User: Which surface of the target, a PqqD family protein from Bacillota, does this 66-residue minibinder cover?

Target: MEIIKRYCIKPNFVLRRIAGEYAIVPVDVESELTNAVMQPNETAAFIWQTFQQPMTEAEVVEKVKQEFDAPEEVIQNAVHRFVVESLKLRILEEKIK

Starting binder: PSPAEVARLAARVGRDLLEIRRDDRIPKPVARRFAAGYIGMMMRRYPAYRGRFRQLLPFVYAEVDQ

Predicted structure:
């Protein structure tokens, strides 16, 4: 069993901007997100874009560090919370491979 | 926020919601449902200006009905 988990944004969600704010838009009629509008901030939007292909949390943390001037602990926490919350909302999925 | 600031915000929201309907990845019925949900969120966020955001619904819908 792999101890390192990889994640990817599901293909039925796209990221858009509305009046200067980000919004996650489902692209299927059966999405459970139709009851709530998700608005990621700029850091979360970058994390989203990085998870467009299968990535571990550590790999995403390294990408965020290259683009954002913030303490590593802050970045690690942001990436972890993104993963936890996005899995709960079924926006992100774990890849076994 | 002032009435003028909310009016500008509502106009930007309306224009950007119409742009979402131009996104080929998003089926038109899904884009309409999303727009309605977004407008509902704005009405809850700005209850004193609820009518201004509700007024966006006909424009978003009318654009699709052509």
């Amino acid at each position: 069993m792999e101890i390192i988990k990889r994640y990817c944004i599901k293909p039925n969600f796209v990221l858009r901007r509305i009046a200067g704010e980000y919004a996650i838009v489902p692209v299927d009629v059966e999405s459970e997100l139709t009851n709530a509008v998700m608005q990621p901030n700029e850091t979360a939007a970058f994390i989203w874009q990085t998870f467009q292909q299968p990535m571990t949390e550590a790999e995403v943390v390294e990408k965020v560090k290259q683009e954002f001037d913030a303490p590593e602990e802050v970045i690690q926490n942001a990436v972890h919370r993104f993963v936890v919350e996005s899995l709960k909302l079924r926006i992100l999925e774990e890849k076994i491979k | 926020p002032s009435p003028a600031e909310v009016a500008r915000l509502a106009a930007r929201v309306g224009r950007d919601l119409l742009e979402i309907r131009r996104d080929d990845r998003i089926p038109k019925p899904v884009a309409r449902r999303f727009a309605a949900g977004y407008i509902g969120m704005m009405m809850r966020r700005y209850p004193a200006y609820r009518g201004r955001f509700r007024q966006l619904l006909p424009f978003v819908y009318a654009e699709v009905d052509q």

Reply: Its first two helices and their connecting loop lie over target strands and loops running from Val14 to Gln39. Hydrophobic Ile18, Val25 and Val37 sit there among polar Arg16, Glu21 and Gln39. All structures and outcomes here are computed, and none is backed by experiment.

User: Each step mutates the best binder so far, the incumbent. What does p.Tyr38Asn do in helix 2?

Reply: It underperforms badly in silico. Tyr38 packs against target Ile18 and Val37 and hydrogen-bonds to Gln39. With asparagine, no reliable binding pose emerges, perhaps because it lacks the ring's reach and surface.

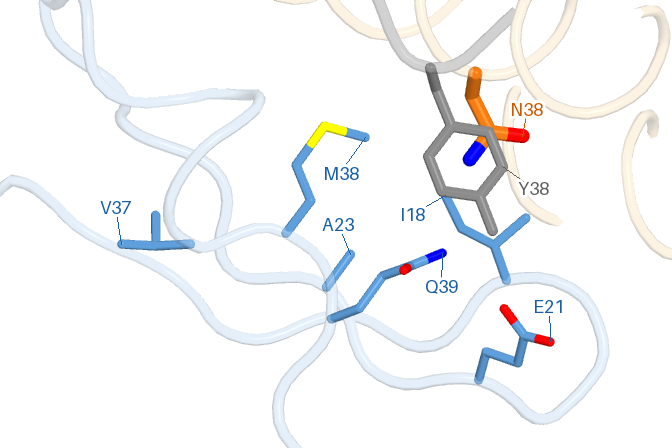
Binder p.Tyr38Asn near target Ile18, Val37 and Gln39, with the old side chain gray, the new one orange and target residues blue. In every panel, a dashed line is a polar contact in that particular model; the text follows the consensus of the predictions, so the two can differ.

User: And p.Val30Leu, earlier in that helix?

Reply: The prediction hardly moves, so valine stays. Leucine keeps target Val27 and trades Val29 for Asp28, apparently an even exchange.

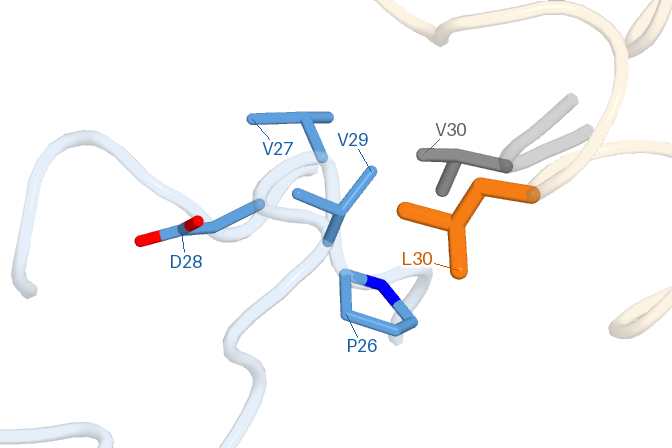
Binder p.Val30Leu beside target Val27, Asp28 and Val29.

User: What about p.Tyr61Lys in helix 3?

Reply: It outperforms in silico and becomes the incumbent. Neither residue touches the target consistently, so the contacts do not explain the gain.

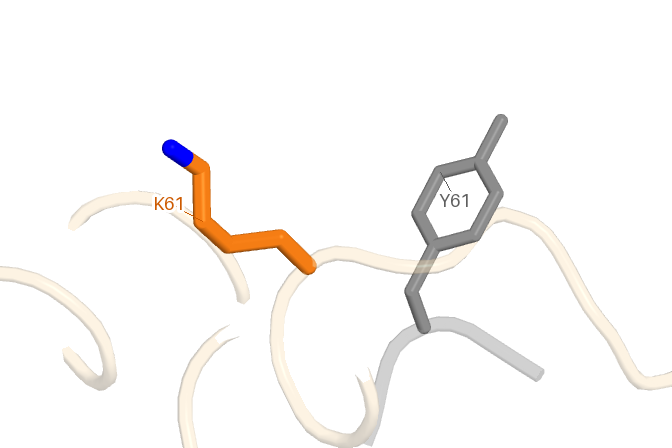
Binder p.Tyr61Lys, with no target residue close enough to draw.

User: How does p.Tyr38Asp fare?

Reply: It is expected to hurt greatly. No convincing pose is found, plausibly because a short, charged side chain cannot replace a ring lying against target Ile18 and Val37.

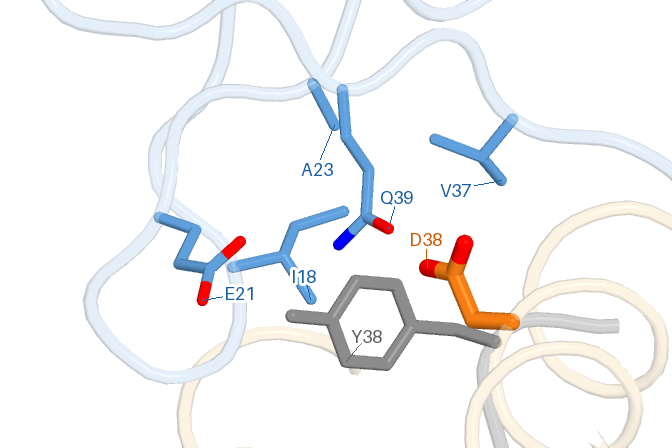
Binder p.Tyr38Asp near target Ile18, Val37 and Gln39.

User: And p.Gly37Arg, next door?

Reply: This mutation is expected to help and is carried forward. Glycine only grazes target Val37, whereas arginine reaches target Glu32 and forms a salt bridge. Binder Ile20 also gains packing with target Val25, and binder Val30 with target Pro26 and Asp28. The charge pair may settle the binder more closely onto this surface.

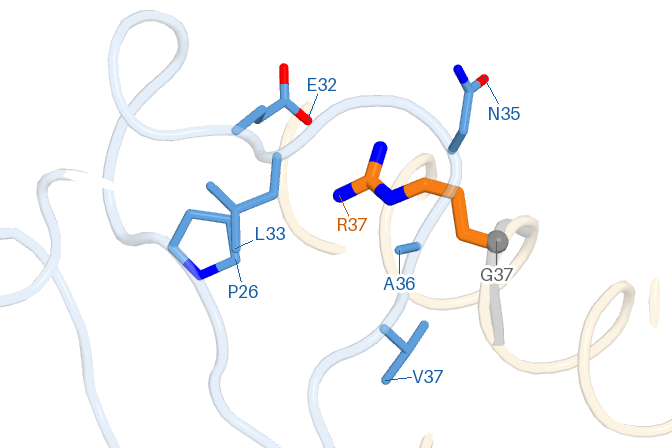
Binder p.Gly37Arg with target Glu32, Asn35 and Val37.

User: What happens with p.Leu17Glu in helix 1?

Reply: It underperforms severely in silico. Leu17 merely brushes target Ile18, yet glutamate leaves no dependable pose. Leucine may support the binder's own hydrophobic packing, where a charge would be costly.

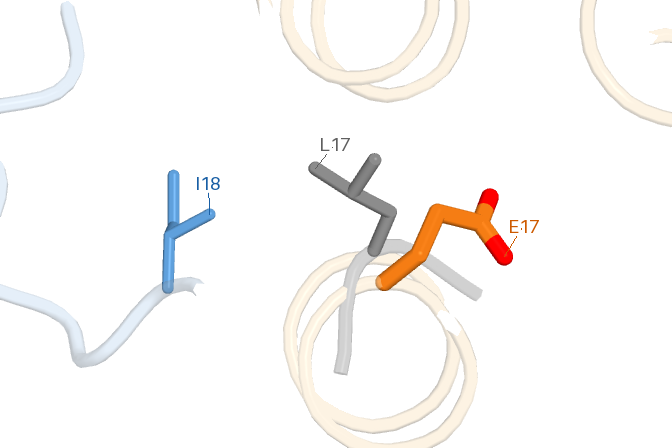
Binder p.Leu17Glu beside target Ile18.

User: And p.Arg12Ile, earlier in helix 1?

Reply: It is effectively neutral in silico and is not kept. Both side chains rest against target Ala19, a contact that seems not to need a charge.

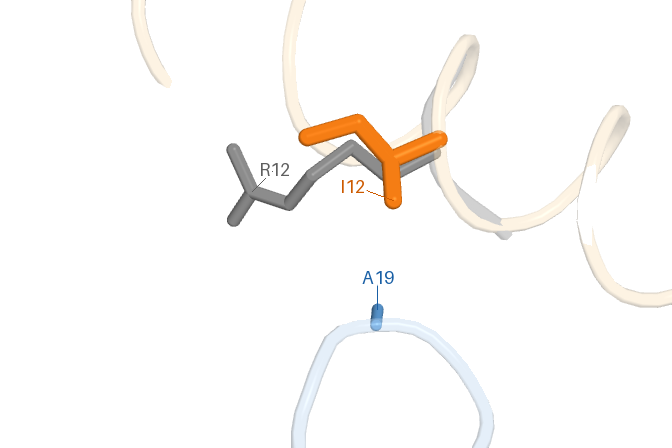
Binder p.Arg12Ile beside target Ala19.

User: Does p.Val13Ile change anything?

Reply: Little change is predicted, and valine remains. Either branched residue packs against target Ile18, so the extra carbon appears to add little.

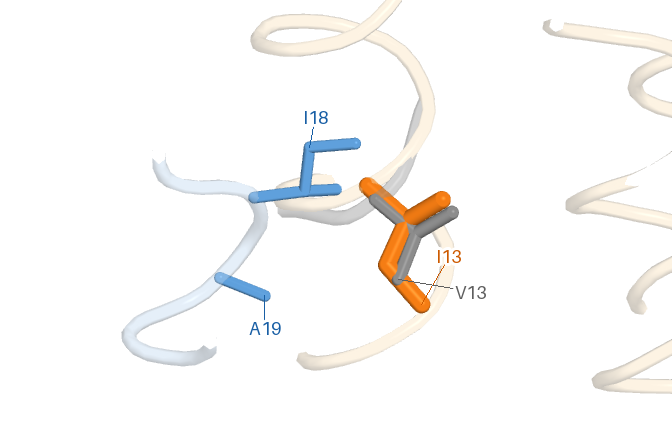
Binder p.Val13Ile near target Ile18 and Ala19.

User: What about p.Arg12Tyr?

Reply: It ties with the incumbent in silico, so arginine stays. The ring also leans on target Ala19, suggesting a tolerant position.

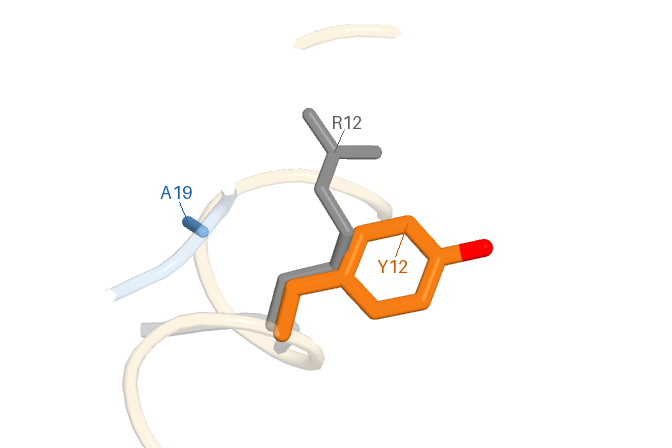
Binder p.Arg12Tyr beside target Ala19.

User: And p.Arg44Asn in helix 2?

Reply: It is expected neither to help nor to hurt, and is set aside. Neither residue makes a lasting target contact.

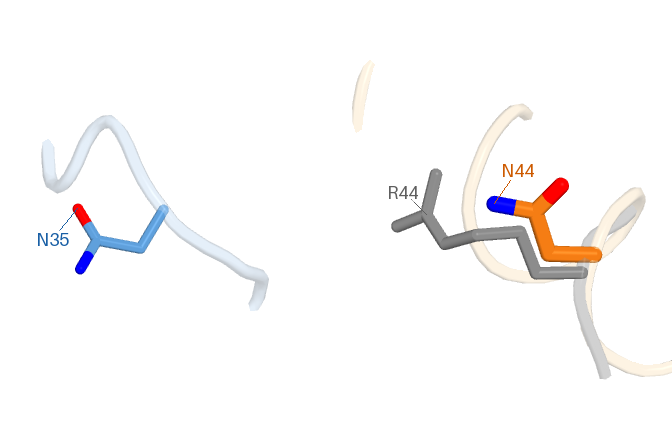
Binder p.Arg44Asn near target Asn35.

User: What if one step combines p.Val13Ala, p.Glu19Ser and p.Tyr38Arg?

Reply: Together they underperform by a wide margin in silico. Ala13 largely withdraws from target Ile18, while Ser19 hydrogen-bonds to target Arg16, which Glu19 only skims. Arg38 keeps target Ile18 and forms a salt bridge with Glu21, but gives up Val37 and Gln39. Binder Val30 also loses target Asp28, and binder Met41 loses target Val37. The new polar links seemingly cannot repay the lost packing, though no single mutation can be blamed.

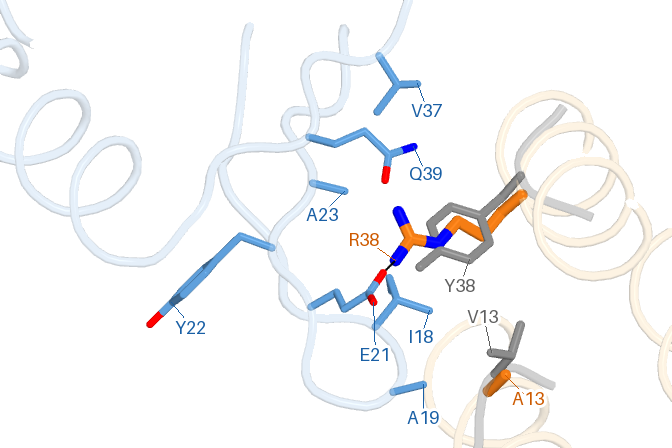
Binder p.Tyr38Arg and p.Val13Ala with target Ile18, Ala19, Glu21, Val37 and Gln39.

User: And p.Ile26Trp in the loop, with p.Tyr38Ala and p.Arg45Asn in helix 2?

Reply: The combination is expected to hurt heavily. No credible pose remains. In the incumbent, Ile26 packs against target Val14 and Val25, Tyr38 covers target Ile18 and Val37, and Arg45 bonds with target Glu21 and Gln39. This step cannot separate their contributions.

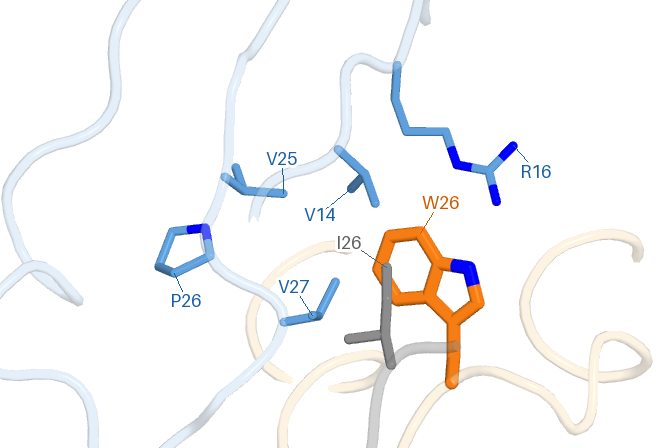
Binder p.Ile26Trp near target Val14, Val25 and Val27.

User: How about p.Asp23Glu and p.Asp24Asn in helix 1, with p.Val30Ile?

Reply: The trio outperforms in silico and forms the new incumbent. Glu23 preserves the salt bridge to target Arg16, Asn24 adds packing against target Val14, and Ile30 retains valine's partners, target Pro26, Asp28, Val29 and Glu32.

Nearby, binder Glu19 gains a salt bridge to target Arg16, while binder Arg25 leaves both that like charge and target Val14. Binder Ile26 shifts from target Val25 to Val27, and binder Phe34 picks up target Pro26. Better charge matching and packing may both contribute, but the credit belongs to the set.

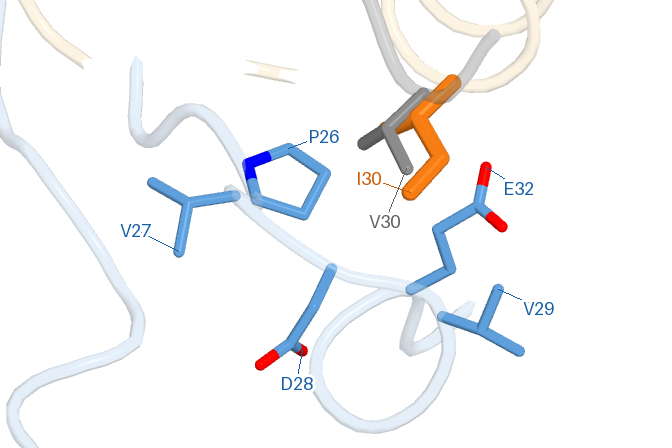
Binder p.Val30Ile with target Pro26, Asp28, Val29 and Glu32.

User: What does p.Glu19Asp do?

Reply: Performance in silico is about level, and glutamate stays. The shorter aspartate loses the salt bridge to target Arg16. That link seems dispensable, perhaps because binder Glu23 also pairs with this arginine.

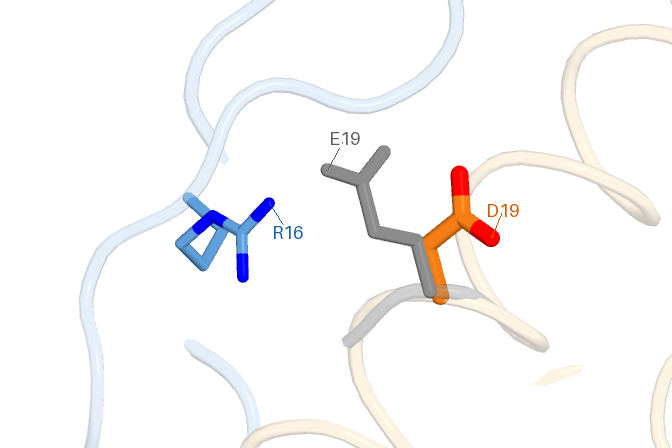
Binder p.Glu19Asp beside target Arg16.

User: And p.Tyr38Thr?

Reply: It underperforms in silico. Threonine still packs against target Ile18 but loses Val37, along with tyrosine's hydrogen bonds to Gln39 and, in this incumbent, the Ile18 backbone. Contacts also shift around binder Asn24, Pro27 and Ile30. A hydroxyl on so short a side chain probably cannot reach the same partners.

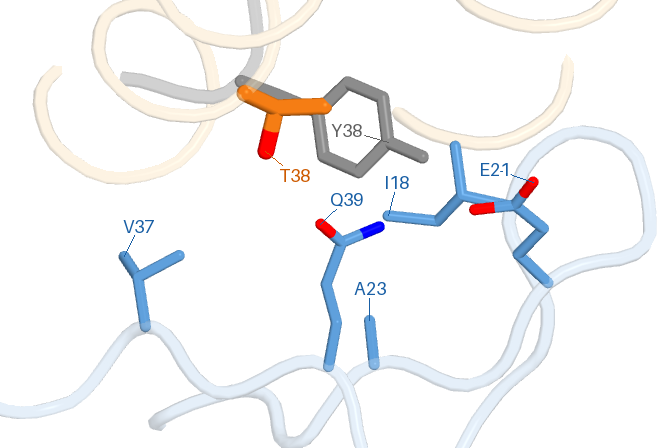
Binder p.Tyr38Thr near target Ile18, Val37 and Gln39.

User: What follows from p.Ile30Gly?

Reply: It is expected to hurt. Glycine abandons isoleucine's contacts with target Pro26, Asp28, Val29 and Glu32, and may also loosen the helix. Binder Asn24 picks up target Val27, apparently too little to compensate.

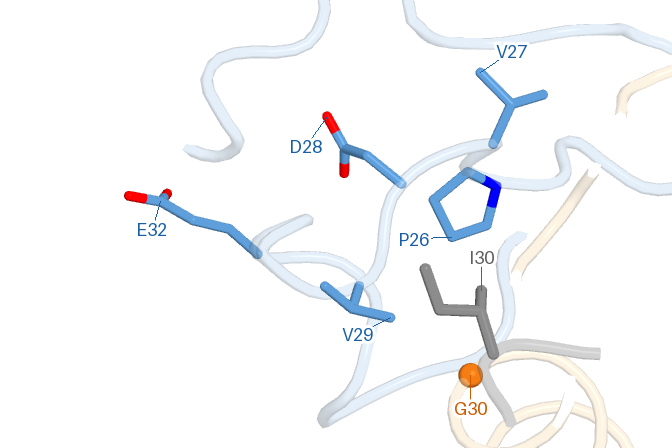
Binder p.Ile30Gly near target Pro26, Asp28, Val29 and Glu32.

User: And p.Phe34Met in helix 2?

Reply: It underperforms sharply in silico. Phenylalanine spans target Ile18, Val25, Pro26 and Val37, while methionine holds only Val25. The salt bridges from binder Glu19 and Arg37 also disappear. This patch seems to need a broad, rigid ring as well as hydrophobicity.

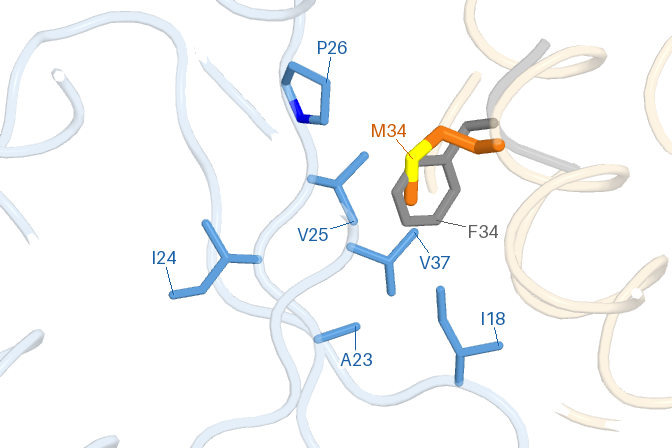
Binder p.Phe34Met among target Ile18, Val25, Pro26 and Val37.

User: What about p.Tyr38Ala alone?

Reply: Expect it to hurt a great deal. Alanine scarcely reaches target Ile18 and loses tyrosine's other contacts. Binder Arg37 also lets go of target Glu32, and binder Arg45 of target Gln39, suggesting that the ring helps position helix 2.

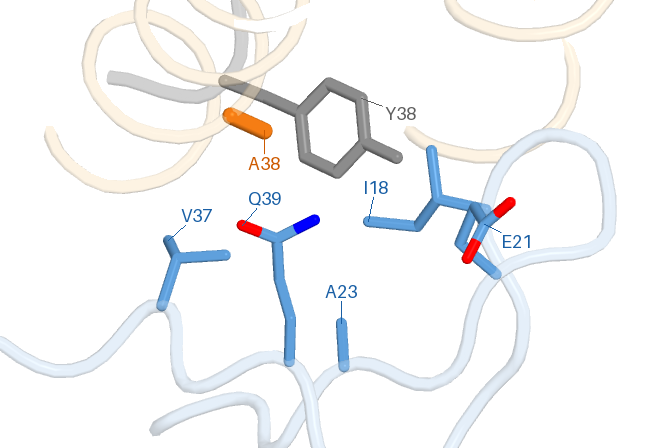
Binder p.Tyr38Ala near target Ile18, Val37 and Gln39.

User: And p.Leu17Ala?

Reply: In silico, it underperforms markedly. Leucine packs against target Ile18 in this incumbent, and alanine does not. Binder Phe34 and Tyr38 both lose target Val37, and binder Arg37 swaps its salt bridge for packing against that valine. Together with the glutamate result, this suggests that leucine's hydrophobic bulk braces the interface.

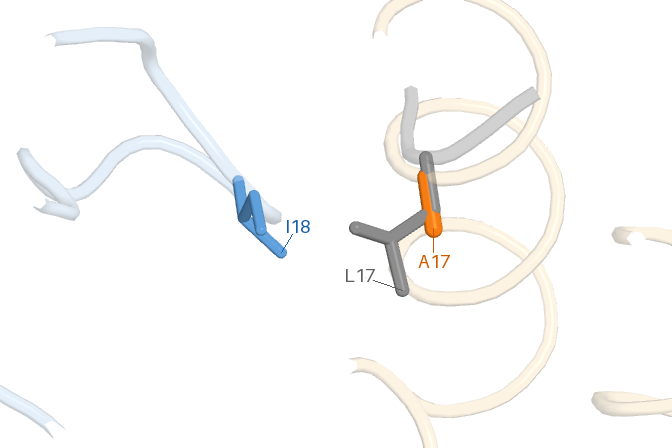
Binder p.Leu17Ala beside target Ile18.

User: Which design comes out best overall?

Reply: The one carrying p.Asp23Glu, p.Asp24Asn, p.Val30Ile, p.Gly37Arg and p.Tyr61Lys. It far outperforms the starting binder in silico, with a confidently predicted interface.

Final binder: PSPAEVARLAARVGRDLLEIRRENRIPKPIARRFAARYIGMMMRRYPAYRGRFRQLLPFVKAEVDQ

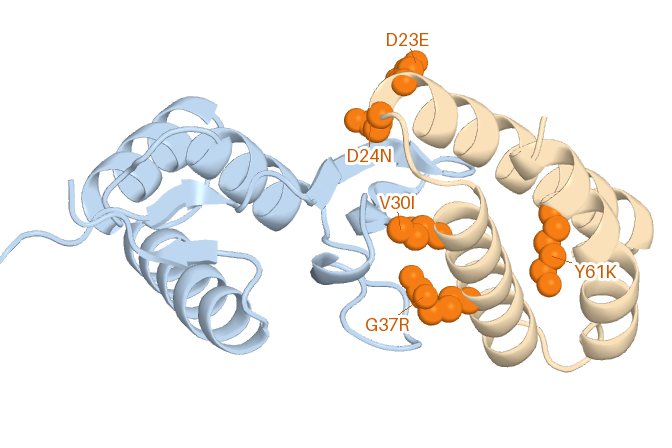
The whole final complex, with the target pale blue, the binder pale orange and side chains that differ from the start as orange spheres.

User: So what does this target want from a binder?

Reply: The predictions favor hydrophobic cover over target Ile18, Val25, Pro26 and Val37. Binder Phe34 supplies a broad ring, Tyr38 a ring with hydrogen bonding, and Leu17 supporting bulk. Binder position 30 suits valine, leucine or isoleucine against the target's stretch from Pro26 to Val29.

Around that core, they favor complementary charge: binder Arg37 facing target Glu32, and an acidic residue at binder position 23 facing target Arg16. Lys61 is favored for reasons the contacts leave unclear, while binder positions 12, 13, 19 and 44 tolerate the single mutations tried.

They argue against shrinking or charging Leu17, putting glycine at position 30, and giving up the ring of Phe34 or Tyr38.